# Shaping a nanobody against a SocA-like Panacea domain protein

An arginine, set in a loop just past a helix, is the most distinctive residue of this site: it offers a positive charge, hydrogen-bond donors and a long stem to pack against. It belongs to an antitoxin SocA-like Panacea domain-containing protein from Alphaproteobacteria, possibly shown here as a single domain. The binder is a 121-residue nanobody. All structures and binding outcomes below come from computation, and none has been measured.

Target sequence: MPNHKAVAIANEFLKLRADNTWPRQMYIQKLCHIANGWMLAVSGQPLIEEVPEAWDNGPVFRSIWKHIKEYGYRGQYNTLMDPDNQNVVEEQLTDDEKQVIKHVWDKYGHLSAAKLSQLTHEPNTPWEKAYFNKGRNSPLDLDDIKNHYIDLAMAGRAGV

Starting nanobody: DVQLQESGGGSVQAGGSLTLSCTASGLINLFHIMGWYRQAPGKERELIATILRSGRAKYKDSVQGRFIITRDNTGDNTKSTVTLQMNRLKPEDTAVYYCNTDDLQTLEETWGQGTRVTVSS

Structure prediction before any mutation:
Amino acid sequence: MPNHKAVAIANEFLKLRADNTWPRQMYIQKLCHIANGWMLAVSGQPLIEEVPEAWDNGPVFRSIWKHIKEYGYRGQYNTLMDPDNQNVVEEQLTDDEKQVIKHVWDKYGHLSAAKLSQLTHEPNTPWEKAYFNKGRNSPLDLDDIKNHYIDLAMAGRAGV
Amino acid sequence: DVQLQESGGGSVQAGGSLTLSCTASGLINLFHIMGWYRQAPGKERELIATILRSGRAKYKDSVQGRFIITRDNTGDNTKSTVTLQMNRLKPEDTAVYYCNTDDLQTLEETWGQGTRVTVSS
């Protein structure tokens, strides 16, 4: 089902990371934002049920931030677990959604923090528009996100 | 592998309309963008319309408002048909039109063999 909980999508990246060191939250947040943008562009539907907010250090899904603040990372690979049942917060993903997550991990998941920051909250991004037009911690505009990633998808055409 | 089958070329008087069709089959996925290029004699091949699996399209300025690209994706991601409706054709639209697909993830391209469109004065 499209429109997944942000925490569930964060866990897809944390499982792919498969690392017992402490995750950098903003790195995971940026991957989730990028995945949501690509899903909007290529499918027309969002991947994540909430929109991110324009925080000082980049786009943030508040539910991810709140979960980490309240419960932290748990388990062998530092995932986001339901505190009541100790299970990783997961949702069933379609093949298309899995493909978007794989695409984002393969393309972005090994970039430096500086490069990922450049892609997600520098000039001409949906983050910049929200941050400077609506203010700190304001929600990003979903159409701005969609159009940004449509432009990225179209810019990759060969032969132009 | 992706296979492309093009159809629809031909000759028409200026002001007329033609419809081009392209069916892509094989391993079509969410990241396969499709589109139409054209190449007039002595000119470089140019992208004129492109469409994402979502149906979102972009056009070259010279065809904007006259050409309409649409995309129909059959279930199971095994087949996509892209249609280019060309209206109010001009002699400048005379070219060989090529269907193309590009996998945005792998950057692999597949090209059709081309179909000739001739627009007479």
């Amino acid at each position: 089902m499209p429109n997944h909980k942000a925490v569930a999508i964060a866990n897809e990246f944390l499982k792919l990371r498969a690392d017992n060191t402490w995750p950098r939250q903003m790195y995971i947040q940026k991957l989730c934002h990028i995945a949501n943008g690509w899903m909007l562009a290529v499918s027309g539907q969002p991947l994540i049920e909430e929109v991110p907010e324009a925080w000082d250090n980049g786009p943030v899904f508040r539910s991810i931030w709140k979960h980490i603040k309240e419960y932290g990372y748990r388990g062998q690979y530092n995932t986001l677990m339901d505190p009541d049942n100790q299970n990783v917060v997961e949702e069933q993903l379609t093949d298309d959604e899995k493909q978007v997550i794989k695409h984002v991990w393969d393309k972005y998941g090994h970039l430096s923090a500086a490069k990922l920051s450049q892609l997600t909250h520098e000039p001409n991004t949906p983050w910049e528009k929200a941050y400077f037009n609506k203010g700190r911690n304001s929600p990003l505009d979903l159409d701005d996100i969609k159009n940004h990633y449509i432009d990225l998808a179209m810019a990759g055409r060969a032969g132009v | 592998d992706v296979q492309l089958q093009e159809s629809g070329g031909g000759s028409v008087q200026a002001g007329g309309s033609l419809t081009l069709s392209c069916t892509a089959s094989g391993l079509i996925n969410l990241f396969h963008i499709m589109g139409w290029y054209r190449q007039a004699p002595g000119k470089e091949r140019e992208l004129i319309a492109t469409i994402l699996r979502s149906g979102r399209a972009k056009y070259k300025d010279s065809v904007q408002g006259r050409f309409i690209i649409t995309r129909d994706n059959t279930g199971d991601n095994t087949k996509s048909t892209v249609t280019l409706q060309m209206n109010r054709l001009k002699p400048e639209d005379t070219a060989v039109y090529y269907c193309n697909t590009d996998d945005l993830q792998t950057l692999e391209e597949t090209w059709g063999q081309g179909t000739r469109v001739t627009v007479s004065s």

Numbering runs sequentially along each chain, with no antibody scheme. The arginine is the target's Arg157. Around it, the nanobody's CDR2 loop meets the target's Ile150, Asp151, Ala153 and Met154, while CDR1 lies over a helical patch that includes Trp38, Val42, Gln99 and His103.

Each mutant is made from, and compared with, the best design so far, called the incumbent. Mutations are always in the nanobody.

## Leu30→Trp, Phe31→Leu and Asp102→Ser

Q: In CDR1, Leu30 rests on the target's Val42, Ser43 and Asp96, with a backbone hydrogen bond to Gln99. Phe31 contacts the target's Trp38, Val42, Gln99, Val100 and His103, and Asp102 in CDR3 only grazes Arg157. What happens when they become tryptophan, leucine and serine?

A: Predicted affinity falls sharply, and no reliable complex emerges. Tryptophan may be too bulky at position 30, but the three mutations cannot be judged separately.

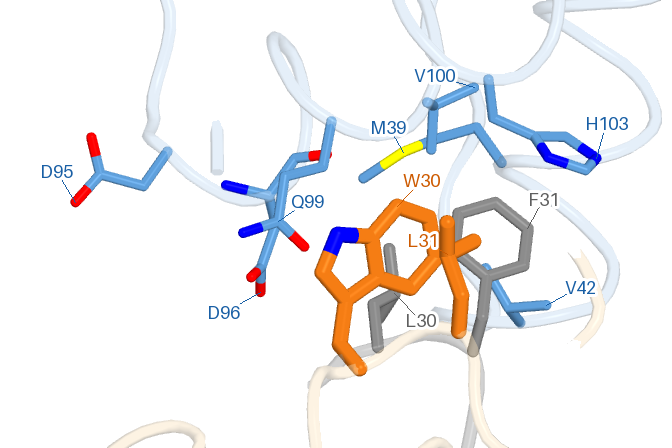
Leu30→Trp and Phe31→Leu near the target's Val42, Gln99 and His103, with old side chains in gray, new ones in orange and target residues in blue. Here and below, any dashes link polar atoms that lie close in one sampled model; some don't hold up in repeat predictions, and the text doesn't count them.

## Glu109→Ser

Q: Glu109 in CDR3 has no lasting contact with the target. What does serine do there?

A: The mutation is predicted to be helpful, and this mutant becomes the incumbent. Ser109 makes no lasting contact either, so contacts do not explain the gain. Removing a negative charge might affect the loop indirectly.

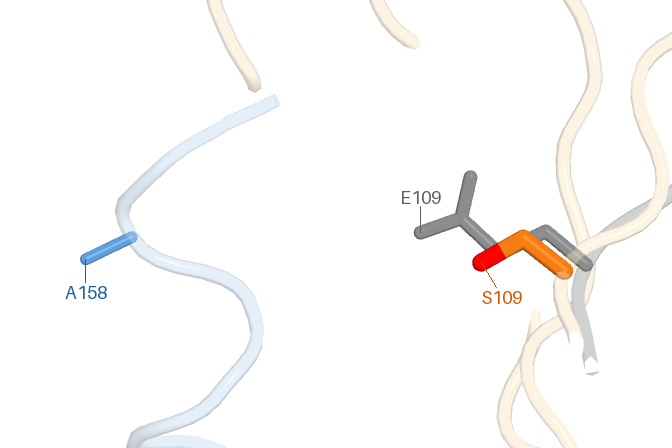
Glu109→Ser, shown with the target's Ala158.

## Ile33→Ala

Q: Ile33 in CDR1 lies against the target's Arg157. How does alanine compare?

A: It is predicted to be very damaging. Ala33 still touches Arg157, the nanobody's Asp102 now packs against that arginine, and its Gln105 gains a hydrogen bond to the target's Gln99. These contacts do not account for the loss, though a lone methyl group probably fills the space poorly.

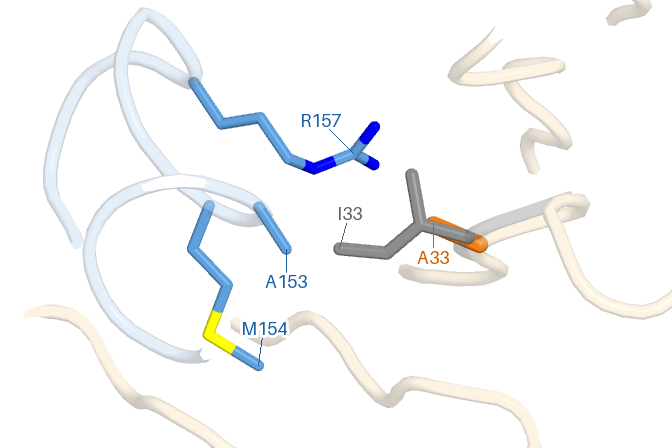
Ile33→Ala beside the target's Ala153, Met154 and Arg157.

## Asp102→Tyr

Q: In the incumbent, Asp102 forms a salt bridge with the target's Arg157. What follows from a change to tyrosine?

A: Predicted affinity falls. Tyr102 lies against the target's Gly156, Arg157 and Val160, and the nanobody's Ser54 stops packing on Val42. The ring's added surface apparently does not repay the lost charge pair.

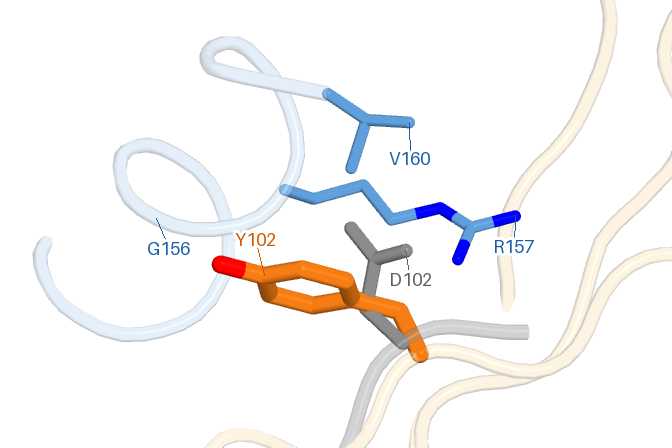
Asp102→Tyr with the target's Gly156, Arg157 and Val160.

## Phe31→Gln, Ile33→Leu and Lys58→Asp

Q: Phe31 covers the target's Val42 and His103 patch, and Ile33 touches Arg157. Lys58 in CDR2 pairs with the target's Asp151 and leans on Met154. How do glutamine, leucine and aspartate fare in their places?

A: The combination is predicted to be severely harmful, leaving no dependable binding position. Asp58 would face another negative charge, and Gln31 would put a polar group on a largely nonpolar patch. Either could contribute, as could Leu33.

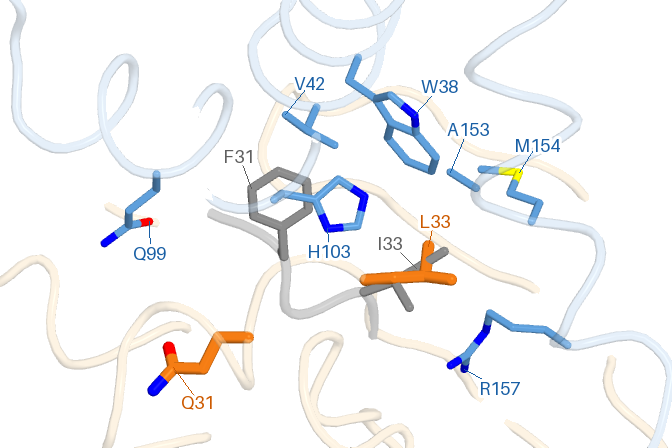
Phe31→Gln and Ile33→Leu, overlaid on the incumbent's pose, with the target's Val42, His103 and Arg157.

## Lys58→Arg

Q: Lys58 makes a salt bridge with the target's Asp151 and contacts Met154. What if it becomes arginine?

A: Predicted affinity rises, and Arg58 joins Ser109 in the incumbent. The arginine keeps both interactions and also reaches the target's Val160, while the nanobody's Ile33 gains a backbone hydrogen bond to Arg157. The longer, flat-ended side chain seems to preserve the charge pair while covering more nonpolar surface.

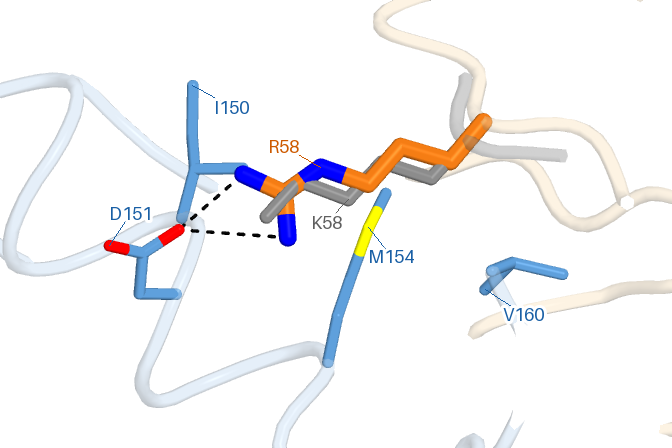
Lys58→Arg among the target's Asp151, Met154 and Val160.

## Phe31→Ile

Q: The ring of Phe31 meets the target's Trp38, Val42, Gln99, Val100 and His103. What is the effect of isoleucine?

A: This single mutation is predicted to be highly damaging, and the nanobody cannot be placed with confidence. Being hydrophobic is evidently not enough. Isoleucine branches right next to the backbone, which may suit this spot poorly.

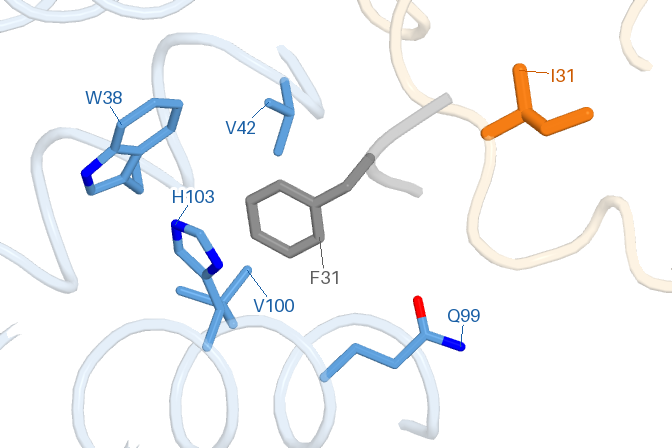
Phe31→Ile, overlaid on the incumbent's pose, with the target's Trp38, Val42 and His103.

## Asp102→Tyr with Arg58 present

Q: Asp102 still pairs with the target's Arg157. How does tyrosine do now that the incumbent carries Arg58?

A: Predicted affinity falls steeply. Tyr102 touches the target's Gly156 and Arg157 and hydrogen-bonds to the Gly156 backbone. Meanwhile the nanobody's Leu47 and Arg58 lose Val160, and Phe31 loses Gln99. Besides removing the salt bridge, the ring may nudge the whole interface out of place.

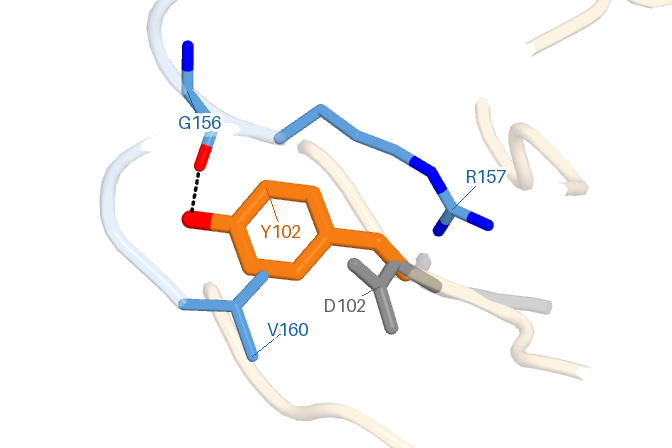
Asp102→Tyr next to the target's Gly156, Arg157 and Val160.

## Ile33→Ala with Arg58 present

Q: Ile33 now has a backbone hydrogen bond to the target's Arg157 as well as packing against it. What does alanine do in this setting?

A: It is again predicted to be very harmful. Ala33 has no persistent target contact, and the nanobody's Leu30 loses its backbone hydrogen bond to Gln99, although Asp102 gains packing against Arg157. Both alanine mutants suggest that bulk at position 33 helps seat CDR1.

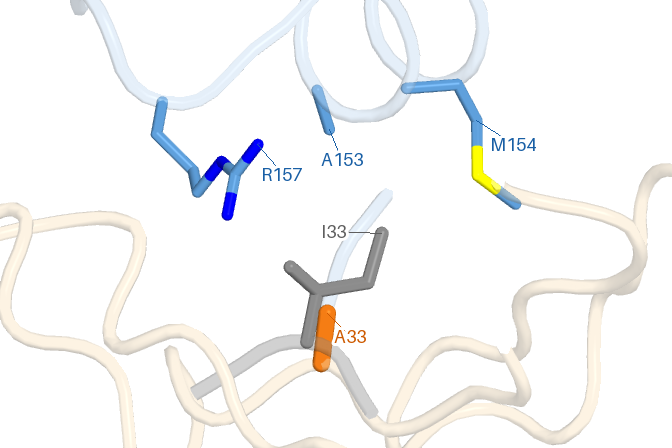
Ile33→Ala near the target's Ala153, Met154 and Arg157.

## Phe31→Val, Arg53→His and Arg56→Asn

Q: Phe31 spans its helical patch. In CDR2, Arg53 forms a salt bridge with the target's Asp96, while Arg56 hydrogen-bonds to Asn147, touches Ile150 and sits near the like-charged Lys146. What comes of valine, histidine and asparagine here?

A: Together they bring a large fall in predicted affinity. Val31 retains only His103, His53 just brushes Val42, and Asn56 keeps only Ile150. The nanobody's Leu30, Ile33 and Thr50 pick up the target's Met39, Met154 and Val160 respectively, but Leu30 loses its hydrogen bond to Gln99 and Arg58 loses Val160. Valine branches as isoleucine does and may share its problem, though no mutation is isolated here.

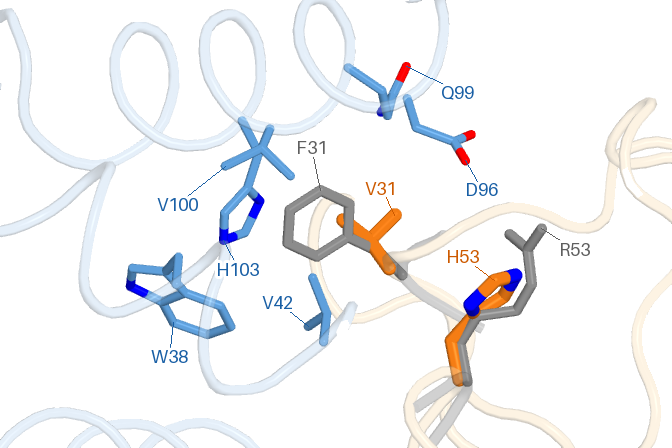
Phe31→Val and Arg53→His with the target's Val42, Asp96 and His103.

## Gln105→Ser

Q: Gln105 in CDR3 rests against the target's His103. How does the shorter serine behave?

A: The mutation is predicted to be harmless but brings no clear gain, so the incumbent keeps Gln105. Ser105 still touches His103 and adds a hydrogen bond to it. Either polar side chain appears to serve.

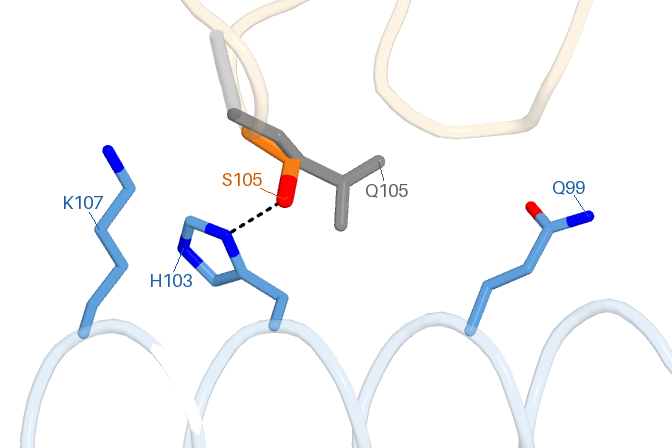
Gln105→Ser with the target's Gln99, His103 and Lys107.

## Leu52→Ile

Q: Leu52 in CDR2 nestles against the target's Ile150, Ala153 and Met154. What does its isomer isoleucine do?

A: Predicted affinity falls a long way. Ile52 keeps only Met154, and the nanobody's Leu30 loses Ser43. Leucine forks farther from the backbone, which probably lets it reach parts of this helix face that isoleucine misses.

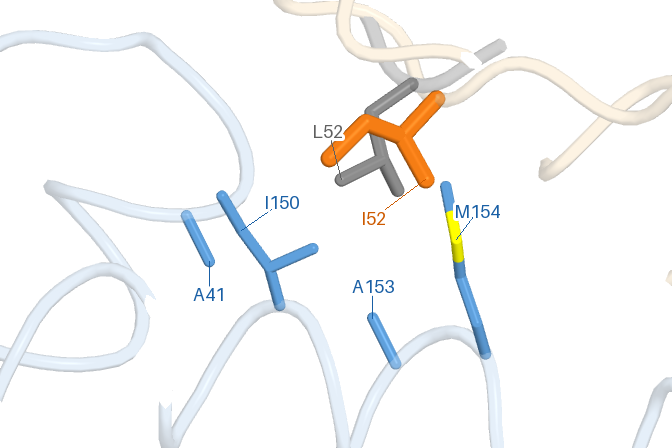
Leu52→Ile beside the target's Ile150, Ala153 and Met154.

## Phe31→Gln, Arg58→Met and Asn100→Tyr

Q: Phe31 sits on the target's Val42 and His103 patch, Arg58 engages Asp151, Met154 and Val160, and Asn100 in CDR3 hydrogen-bonds to Arg157. What results from glutamine, methionine and tyrosine?

A: The set is predicted to be very damaging, with no credible bound arrangement. Methionine cannot form the salt bridge, tyrosine may crowd Arg157, and glutamine is a doubtful match for a nonpolar patch. Their individual shares are unknown.

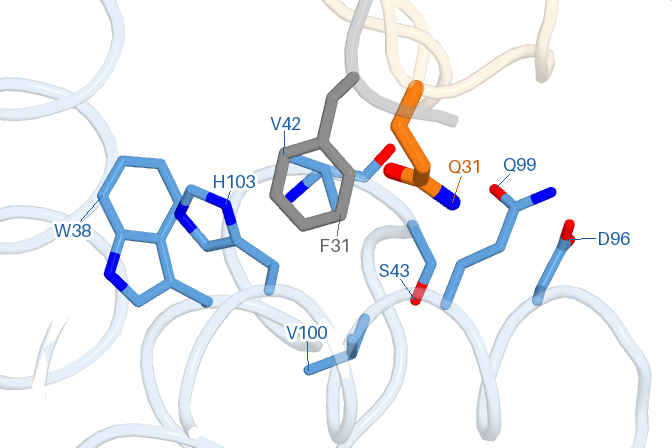
Phe31→Gln, overlaid on the incumbent's pose, with the target's Trp38, Val42 and His103.

## Ser54→Thr

Q: Ser54 in CDR2 hydrogen-bonds to the backbone of the target's Ala41, makes a backbone-to-backbone bond with Val42 and touches Ser43. What difference does threonine make?

A: The added methyl group is predicted to be strongly harmful. Thr54 touches Val42 and Ser43 but makes neither hydrogen bond. The nanobody's Leu30 also loses its bond to Gln99, Leu52 loses Ala153, and Arg58 loses Val160. The fit against the target's backbone seems too close for a branched side chain.

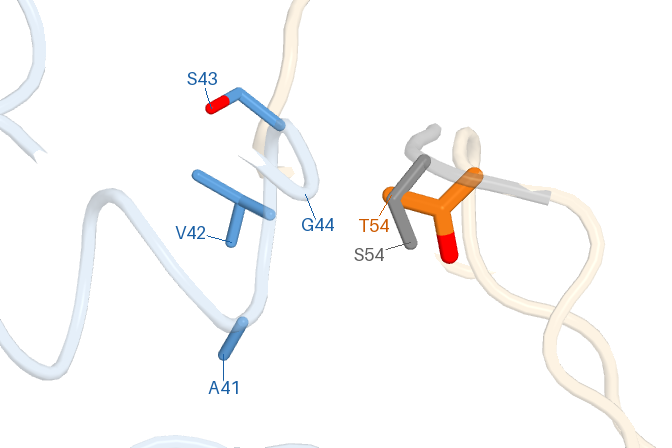
Ser54→Thr with the target's Ala41, Val42, Ser43 and Gly44.

## Leu52→Glu, Arg56→Asn and Asp102→Ser

Q: Leu52 contacts the target's Ile150, Ala153 and Met154, Arg56 meets Asn147 and Ile150 close to Lys146, and Asp102 pairs with Arg157. How do glutamate, asparagine and serine perform?

A: Predicted affinity falls drastically, and no trustworthy complex forms. Glu52 would press a charge onto a hydrophobic surface, and Ser102 gives up a salt bridge. Both are plausible causes, and Asn56 may add to them.

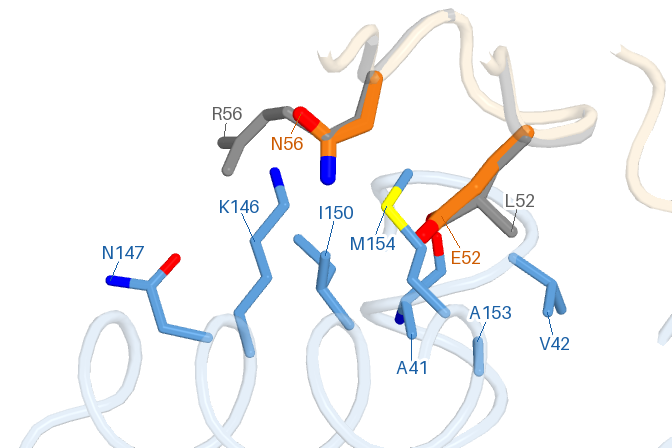
Leu52→Glu and Arg56→Asn, overlaid on the incumbent's pose, with the target's Asn147, Ile150 and Met154.

## Leu30→Ile, Phe31→Leu and Arg53→Ser

Q: Leu30 touches the target's Val42, Ser43 and Asp96, with its backbone bonded to Gln99. Phe31 covers the patch from Trp38 to His103, and Arg53 pairs with Asp96. What happens with isoleucine, leucine and serine?

A: The combination is predicted to be advantageous and becomes the incumbent. Ile30 keeps the same packing partners without the hydrogen bond, Leu31 touches only Gln99 and His103, and Ser53 skims Val42. The nanobody's Gln105 gains a hydrogen bond to the target's Asp106.

With so much contact lost, the gain is hard to explain, and no single mutation can take the credit. Leu31 was also in the mutant carrying Trp30 and Ser102, so its effect may depend on its companions.

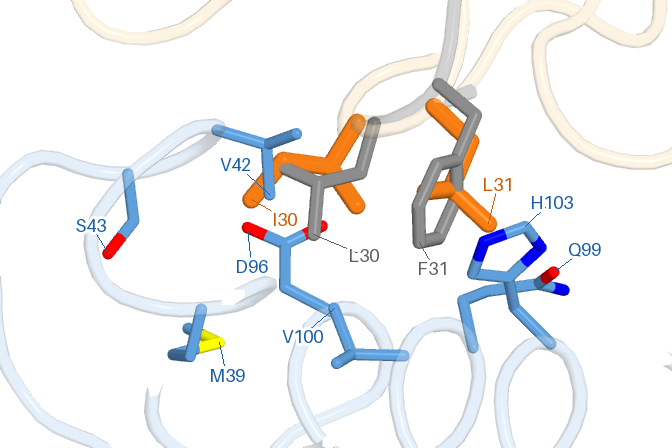
Leu30→Ile and Phe31→Leu with the target's Val42, Asp96, Gln99 and His103.

## The resulting design

The best design overall carries Leu30→Ile, Phe31→Leu, Arg53→Ser, Lys58→Arg and Glu109→Ser. Its predicted affinity is far above that of the starting nanobody, and its interface is modelled with confidence.

Final nanobody: DVQLQESGGGSVQAGGSLTLSCTASGLINILHIMGWYRQAPGKERELIATILSSGRARYKDSVQGRFIITRDNTGDNTKSTVTLQMNRLKPEDTAVYYCNTDDLQTLESTWGQGTRVTVSS

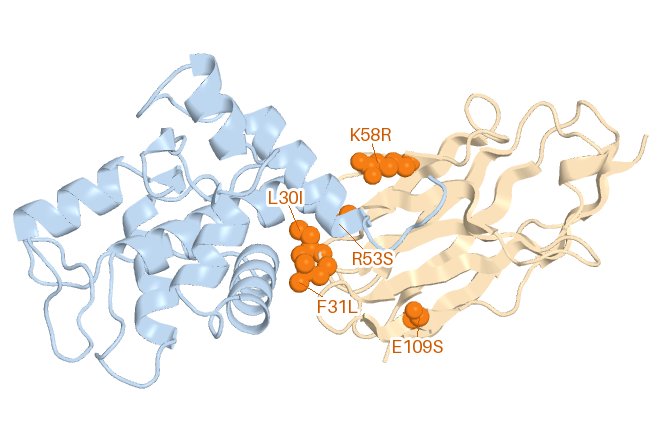
The whole final complex, with the target in pale blue, the nanobody in pale orange and side chains that differ from the start as orange spheres.

## What this target wants from a binder

Around the target's Arg157, the predictions favor the bulk of Ile33 and the negative charge of Asp102, with the nanobody's Thr50 and Asn100 supplying hydrogen bonds. Toward the target's Asp151 and Met154, they favor a long positive side chain at position 58, arginine over lysine.

Elsewhere, shape appears decisive. The predictions favor leucine at position 52 against the target's Ile150, Ala153 and Met154, and a small serine at 54 against the Ala41 and Val42 backbone. The neighboring helical patch takes hydrophobic residues at nanobody positions 30 and 31, either leucine with phenylalanine or, alongside Ser53, isoleucine with leucine. Position 105 accepts glutamine or serine, and serine is preferred to glutamate at 109 for reasons the contacts leave open.

The predictions argue against alanine at 33, tyrosine at 102 and branching next to the backbone at 31, 52 or 54. Glutamine at 31, glutamate at 52 and loss of the positive charge at 58 also look unpromising, though each was tried only with other mutations.